The starting design is a 119-residue nanobody (VHH) that rests against a largely helical surface of its target, a cytoplasmic protein from an unclassified Hydrogenobaculum. The target sequence may represent a single domain of that protein.

Target: MDKKRIENIIFKVSEMLSDPSLDMEVCEEGANPPCVKVTYTTENGSKHQKTIDIMEELSDKSDDEIAKFIVFQTEQFMEEIDSVEYSGE

Starting nanobody: EVQLVESGGGVVQPGGSLRLSCAASGSISSIDVIAWYRQAPGKQRELVALILSPGLIMSADSVKGRFTISRVNAKDTVYLQMNSLRPEDTALYYCYMWSVRGGESLYYWGQGTLVTVSS

Modelled complex:
Amino acid sequence: MDKKRIENIIFKVSEMLSDPSLDMEVCEEGANPPCVKVTYTTENGSKHQKTIDIMEELSDKSDDEIAKFIVFQTEQFMEEIDSVEYSGE
Amino acid sequence: EVQLVESGGGVVQPGGSLRLSCAASGSISSIDVIAWYRQAPGKQRELVALILSPGLIMSADSVKGRFTISRVNAKDTVYLQMNSLRPEDTALYYCYMWSVRGGESLYYWGQGTLVTVSS
Repeated sequence: MDKKRIENIIFKVSEMLSDPSLDMEVCEEGANPPCVKVTYTTENGSKHQKTIDIMEELSDKSDDEIAKFIVFQTEQFMEEIDSVEYSGE
Repeated sequence: EVQLVESGGGVVQPGGSLRLSCAASGSISSIDVIAWYRQAPGKQRELVALILSPGLIMSADSVKGRFTISRVNAKDTVYLQMNSLRPEDTALYYCYMWSVRGGESLYYWGQGTLVTVSS
């Protein structure tokens, strides 16, 4: 899967999930599997990063389906981080 | 709003089998992700298996070959068939459904069903 396709998928993700606390970028060229790096900045300014792999099972799916998978993984990541930060109270 | 009710948990010996069910109060045909999560005492909730519509199935490495997720849209029901159960599979198991439409995501959690694997 080439970088151009992943960039198109990230664009579709931004249409589905518009959140200024999130940054997404294509992983370094040559990454195996291809991946997207997500950075989540919480309200207290802490930065948390997750790599979402686009596994081979996803490579023959549509860009919309791959984008939905990334949105799902990103929201699970945000909820996990939020839950940990607030549970330490 | 969709409500999810899990059932089928219980106490079972190592090597045994259980089938978990998750009944939804509404149609599941338009749901984008259907999943089972579990949470063991003192651990974070973890993904066990998921279905990404229209038909991609993924499982955690720890359960591959042993657990099978499935859905029957006509019954608005999701299943987790658990075979070759091990003590480390002991956890509270949650059904989860998620969809995204028009820049908005919707998600639903069940209350959980307890699975205990012990001799």

Residues are numbered sequentially along each chain, not by an antibody scheme. Nanobody V33, Y96 and W98 gather around target F72, while nanobody L52 and M58 lie against target F69. Polar contacts border this hydrophobic center: nanobody D32 forms a salt bridge with target K68, Y37 and Y96 hydrogen-bond to target Q76, and W98 and S105 hydrogen-bond to target E75.

All structures and binding outcomes here are computed, not measured. Each step is compared with the baseline, the best design up to that point.

The first step, G103T in CDR3, is predicted to improve binding. The glycine only grazes target E15 and M16, whereas threonine packs against M16. Its methyl group probably gives the methionine a small nonpolar surface that glycine cannot offer. T103 joins the baseline.

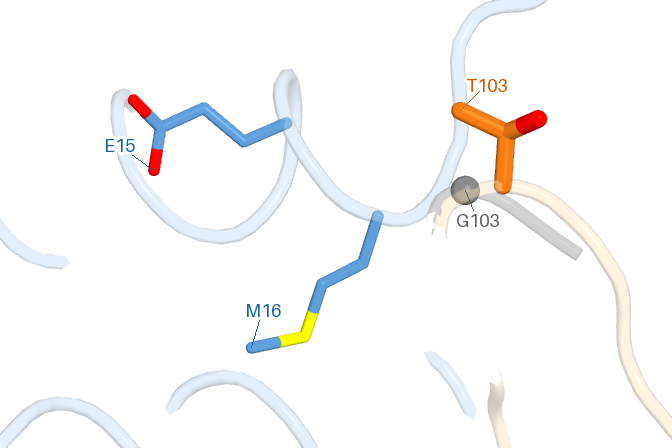
G103T is shown near target E15 and M16, with the old residue in gray, the new one in orange and target residues in blue. Dashes in these pictures mark polar contacts in a single prediction; the text goes by what most predictions agree on, which may be fewer bonds.

L56K in CDR2 underperforms in silico. The leucine lies against target E57 and L58; the lysine keeps E57 and forms a salt bridge with it, but loses L58. An exposed ion pair, which competes with water, apparently does not repay the lost hydrophobic contact. L56 stays.

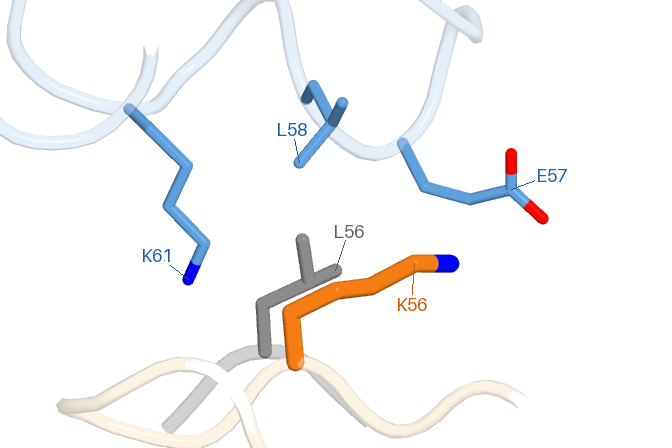
L56K is shown with target E57, L58 and K61.

With P54N in CDR2 and S105D in CDR3, predicted binding is sharply reduced. In the baseline, P54 rests on target E65 and S105 hydrogen-bonds to target E75. The variant cannot be placed reliably, so its contacts are unknown. An aspartate beside E75 could be repelled, but its effect cannot be separated from that of P54N. Neither is kept.

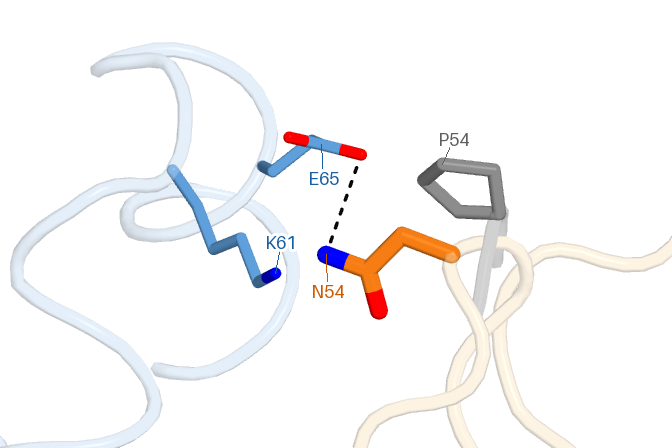
P54N is shown with target K61 and E65.

G55D in CDR2, together with V100I in CDR3, is expected to enhance affinity greatly. G55 has no stable contact, whereas the aspartate forms a salt bridge with target K61. I100 touches target M16 and K68, as valine does, and its extra carbon may fill the space between them better. Either or both could account for the gain, and both are carried forward.

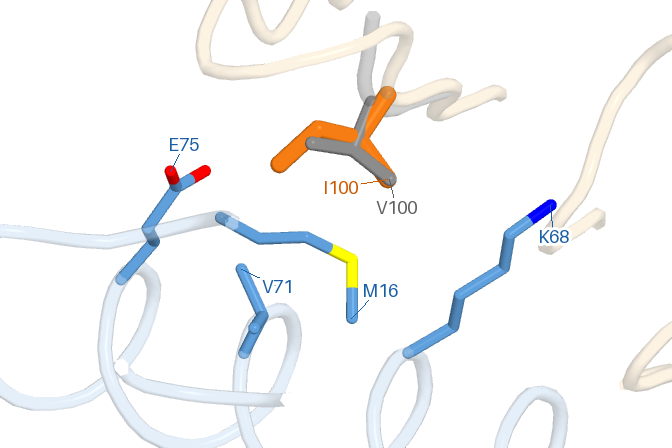
V100I is shown with target M16, K68, V71 and E75.

Y96R in CDR3 is predicted to impair binding severely. The tyrosine does two jobs, packing its ring on target F72 and hydrogen-bonding to target Q76. No dependable pose emerges with arginine, whose flexible, charged side chain is probably a poor replacement for a ring at the hydrophobic center. Y96 is retained.

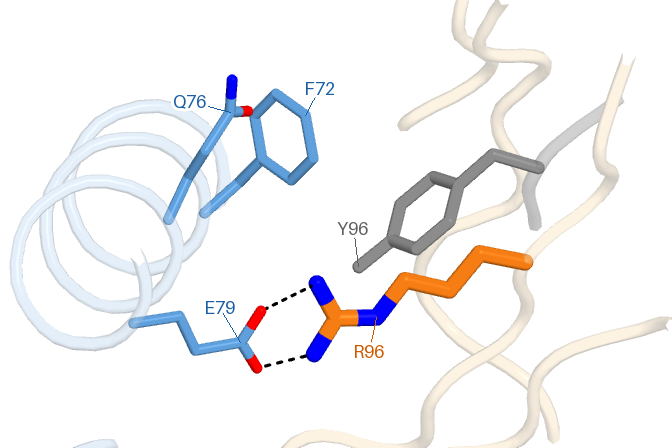
Y96R is shown with target F72, Q76 and E79.

The variant carrying W98Q and T103Y, both in CDR3, is expected to be a much weaker binder. Q98 preserves the hydrogen bond to target E75 but gives up the tryptophan's packing on V71 and F72. Y103 lies on target S18 instead of M16.

The wider interface also shifts. Nanobody L47 and L50 now meet target F72, and S53 hydrogen-bonds to target E65, but the D32 packing on target K68, the D55 salt bridge and the L56 contact with target E57 disappear. Removal of the large indole ring is a plausible cause, though it is not tested alone. Both substitutions are discarded.

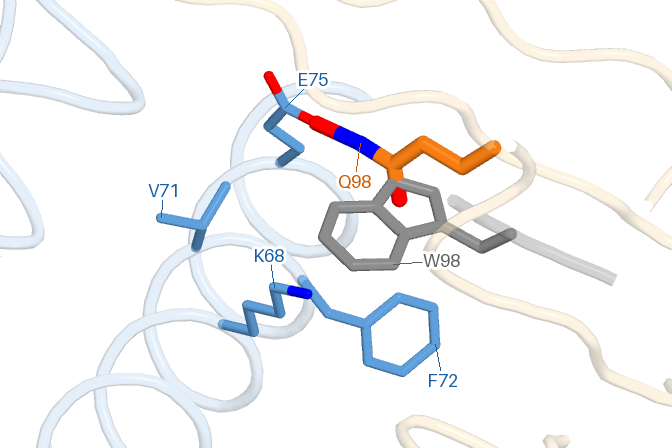
W98Q is shown with target K68, V71, F72 and E75.

V33I in CDR1 with S53G in CDR2 leaves predicted binding essentially unchanged. Isoleucine packs on target F72 just as valine does, and nanobody residue 53 only brushes target E65 in either form. The similar contacts fit the similar outcome, and the baseline stands.

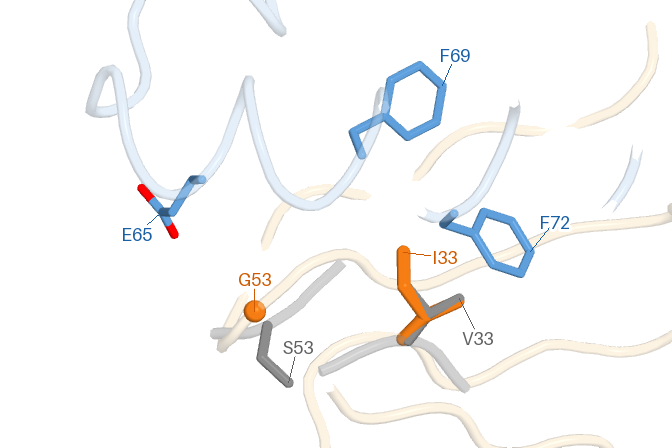
V33I and S53G are shown with target E65, F69 and F72.

D32N in CDR1 is expected to reduce affinity. The aspartate packs against target K68 and pairs with its positive charge, while the asparagine makes only glancing contact. Because the two side chains are nearly the same size, the result points to charge as the useful property. D32 remains.

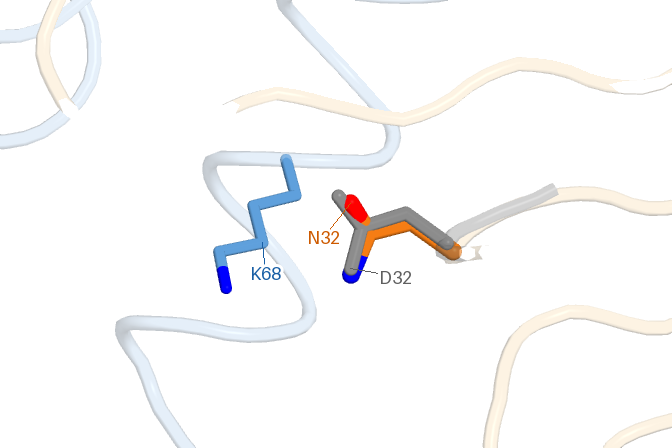
D32N is shown with target K68.

After I57T in CDR2, predicted binding is about the same. Neither side chain holds a contact with the target. The neighboring nanobody M58 gains packing on target L58, without evident benefit, and the substitution is not adopted.

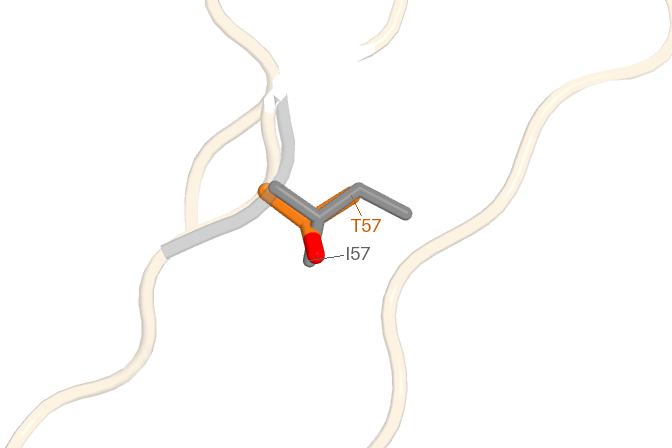
I57T is shown, with no target residue near enough to be drawn.

A step combining L56Y in CDR2 with I100V, G102A and S105A in CDR3 underperforms by a wide margin in silico. Y56 keeps the leucine's contacts with target E57, L58 and K61, V100 still meets target M16 and K68, and A102 remains as marginal as the glycine. The clear losses are in CDR3: A105 has no hydroxyl to bond with target E75, and T103 comes away from target M16. These may explain the decline, but no single substitution can be blamed. None is kept.

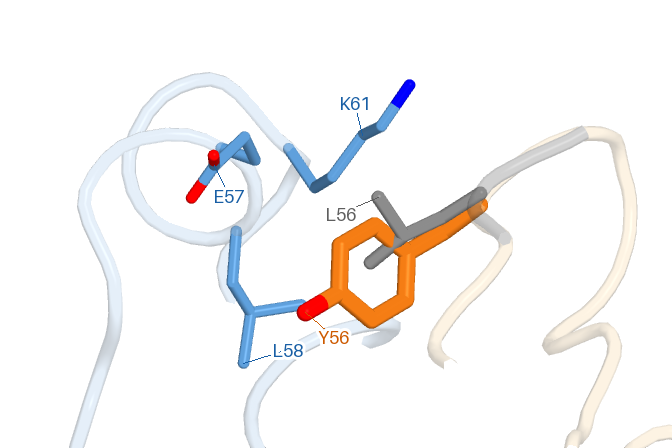
L56Y is shown with target E57, L58 and K61.

Predicted binding is greatly reduced by L50H, D55R and L56Y in CDR2 together with S105Y in CDR3. The variant has no trustworthy placement, so any explanation rests on the baseline contacts. D55R puts a positive charge where aspartate pairs with target K61, and S105Y adds bulk where a small serine bonds to target E75. L50H brings a polar ring to the fringe of target F69 and F72, while L56Y enlarges the residue lying on target E57, L58 and K61. Their separate effects are unknown, and all are dropped.

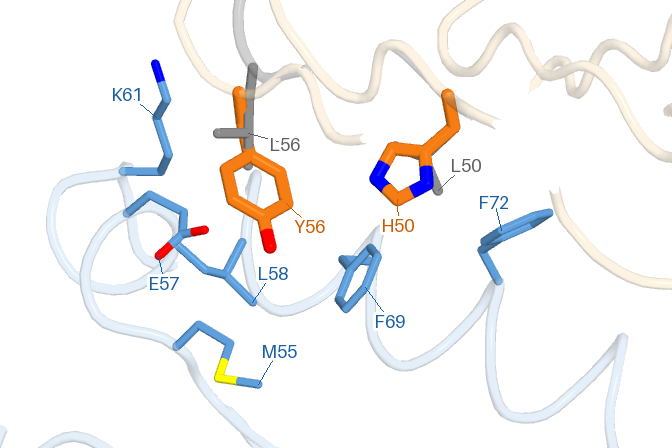
L56Y and L50H are shown with target M55, E57, L58, K61, F69 and F72, with the variant laid onto the baseline pose.

S30L in CDR1 performs on a par with the baseline in silico. Neither serine nor leucine engages the target consistently, so the added hydrophobic surface appears to go unused. S30 is left in place.

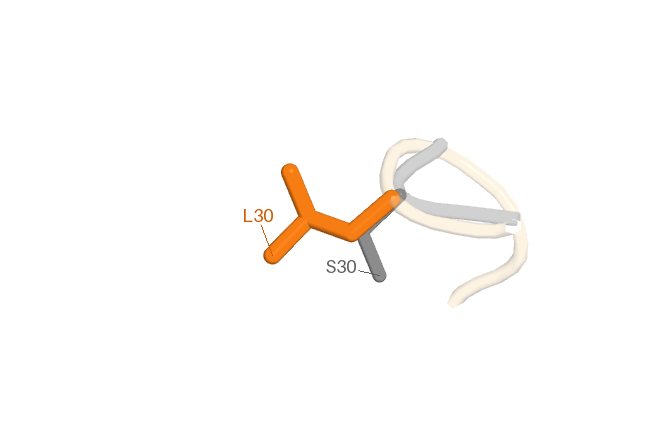
S30L is shown, with no target residue within drawing range.

The CDR3 substitutions I100M, G102V, T103V and S105I are together expected to reduce affinity substantially. M100 keeps target M16 but loses K68, and neither V102 nor V103 holds a stable contact, so the threonine's packing on M16 is gone. I105 touches target E75 but cannot hydrogen-bond to it through its side chain. The loop becomes more hydrophobic yet seems to fit less well, and the baseline is unchanged.

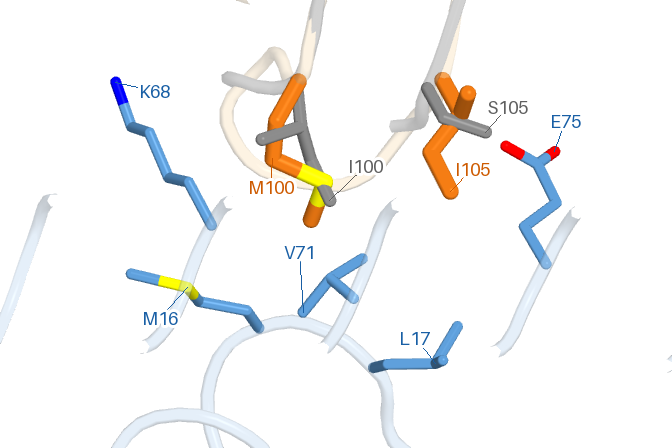
I100M and S105I are shown with target M16, L17, K68, V71 and E75.

A variant with I31F and V33I in CDR1, P54E in CDR2 and E104V in CDR3 outperforms the baseline in silico. I33 keeps the packing on target F72. Nanobody positions 31 and 104 have no stable contact before or after, and E54 loses the proline's faint contact with target E65.

The new interaction comes from unchanged nanobody S53, which now hydrogen-bonds to target E65. Replacing the adjacent proline may let the loop adjust, but the contacts do not reveal which substitution is responsible. All four enter the baseline.

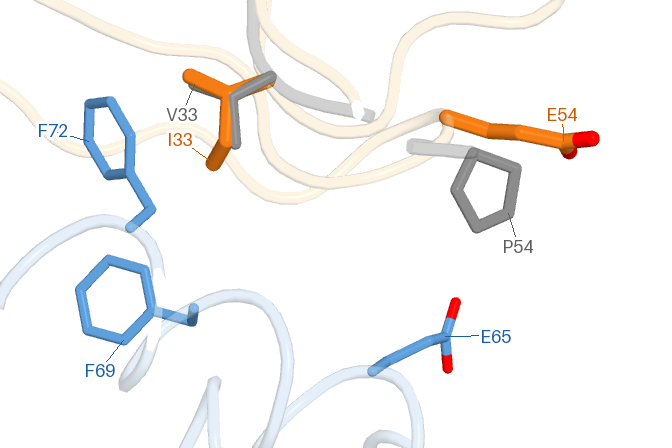
V33I and P54E are shown with target E65, F69 and F72.

Y96W in CDR3 is predicted to impair binding. Tryptophan still packs on target F72, and nanobody L50 gains contact there, but the hydrogen bond to target Q76 is lost. The penalty is milder than that of arginine in the earlier baseline, suggesting that a ring does part of the job and tyrosine's hydroxyl completes it. Y96 stays.

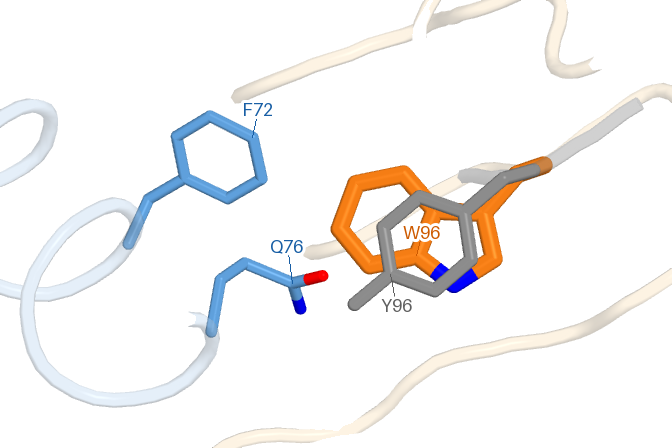
Y96W is shown with target F72 and Q76.

With I33F in CDR1 and S53T in CDR2, the nanobody is expected to be a far weaker binder. F33 extends beyond target F72 to K68 and F69, and nanobody L50 also reaches F72. T53, however, loses the hydrogen bond to target E65 and only skims it and K61. The lost bond, crowding by the larger ring, or both may outweigh the added contacts. Neither substitution is kept.

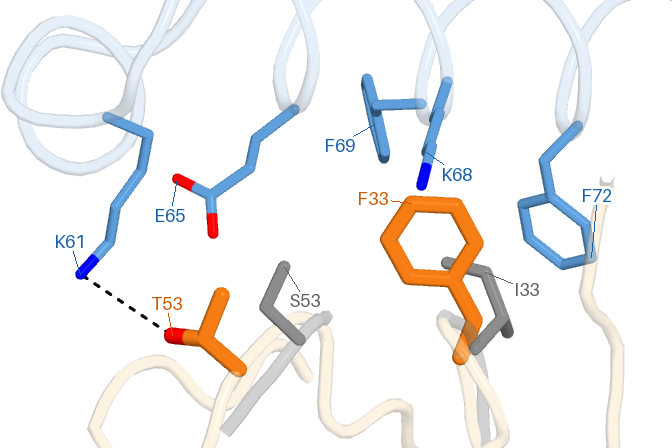
I33F and S53T are shown with target K61, E65, K68, F69 and F72.

The best design overall carries I31F, V33I, P54E, G55D, V100I, G103T and E104V. It is predicted to bind much better than the starting nanobody, and its interface is modelled with confidence.

Final nanobody: EVQLVESGGGVVQPGGSLRLSCAASGSISSFDIIAWYRQAPGKQRELVALILSEDLIMSADSVKGRFTISRVNAKDTVYLQMNSLRPEDTALYYCYMWSIRGTVSLYYWGQGTLVTVSS

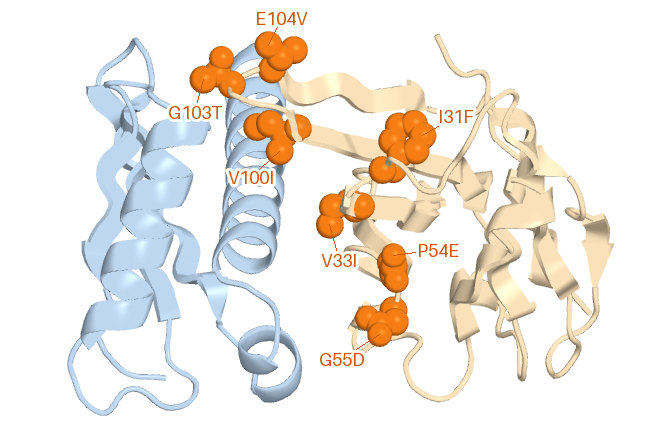
The final complex is shown with the target in pale blue, the nanobody in pale orange and the side chains that differ from the start as orange spheres.

Against this target, the predictions favor a closely fitted hydrophobic center. Target F72 is best covered by nanobody Y96 and W98, which also hydrogen-bond to target Q76 and E75, and by valine or isoleucine at position 33. Nanobody L52 and M58 cover target F69, and L56 supplies nonpolar contact with target L58. Near target M16, the favored design has isoleucine at nanobody position 100 and threonine at 103.

Around this center, the predictions favor aspartates at nanobody positions 32 and 55, facing target K68 and K61, and serines at 53 and 105, bonding to target E65 and E75. Of these, only D32 is tested alone, although every variant that replaces S105 fares much worse. Nanobody Y37 also bonds to target Q76, while R101 sits near the like charge of target K68, a possible liability that remains untested.

The predictions argue against neutralizing nanobody D32, exchanging the packing of L56 for a salt bridge, or replacing Y96 with arginine or tryptophan. More tentatively, they disfavor removing the ring of W98 or adding one at position 33. Changes at nanobody positions 30 and 57, which lie clear of the target, bring no predicted benefit.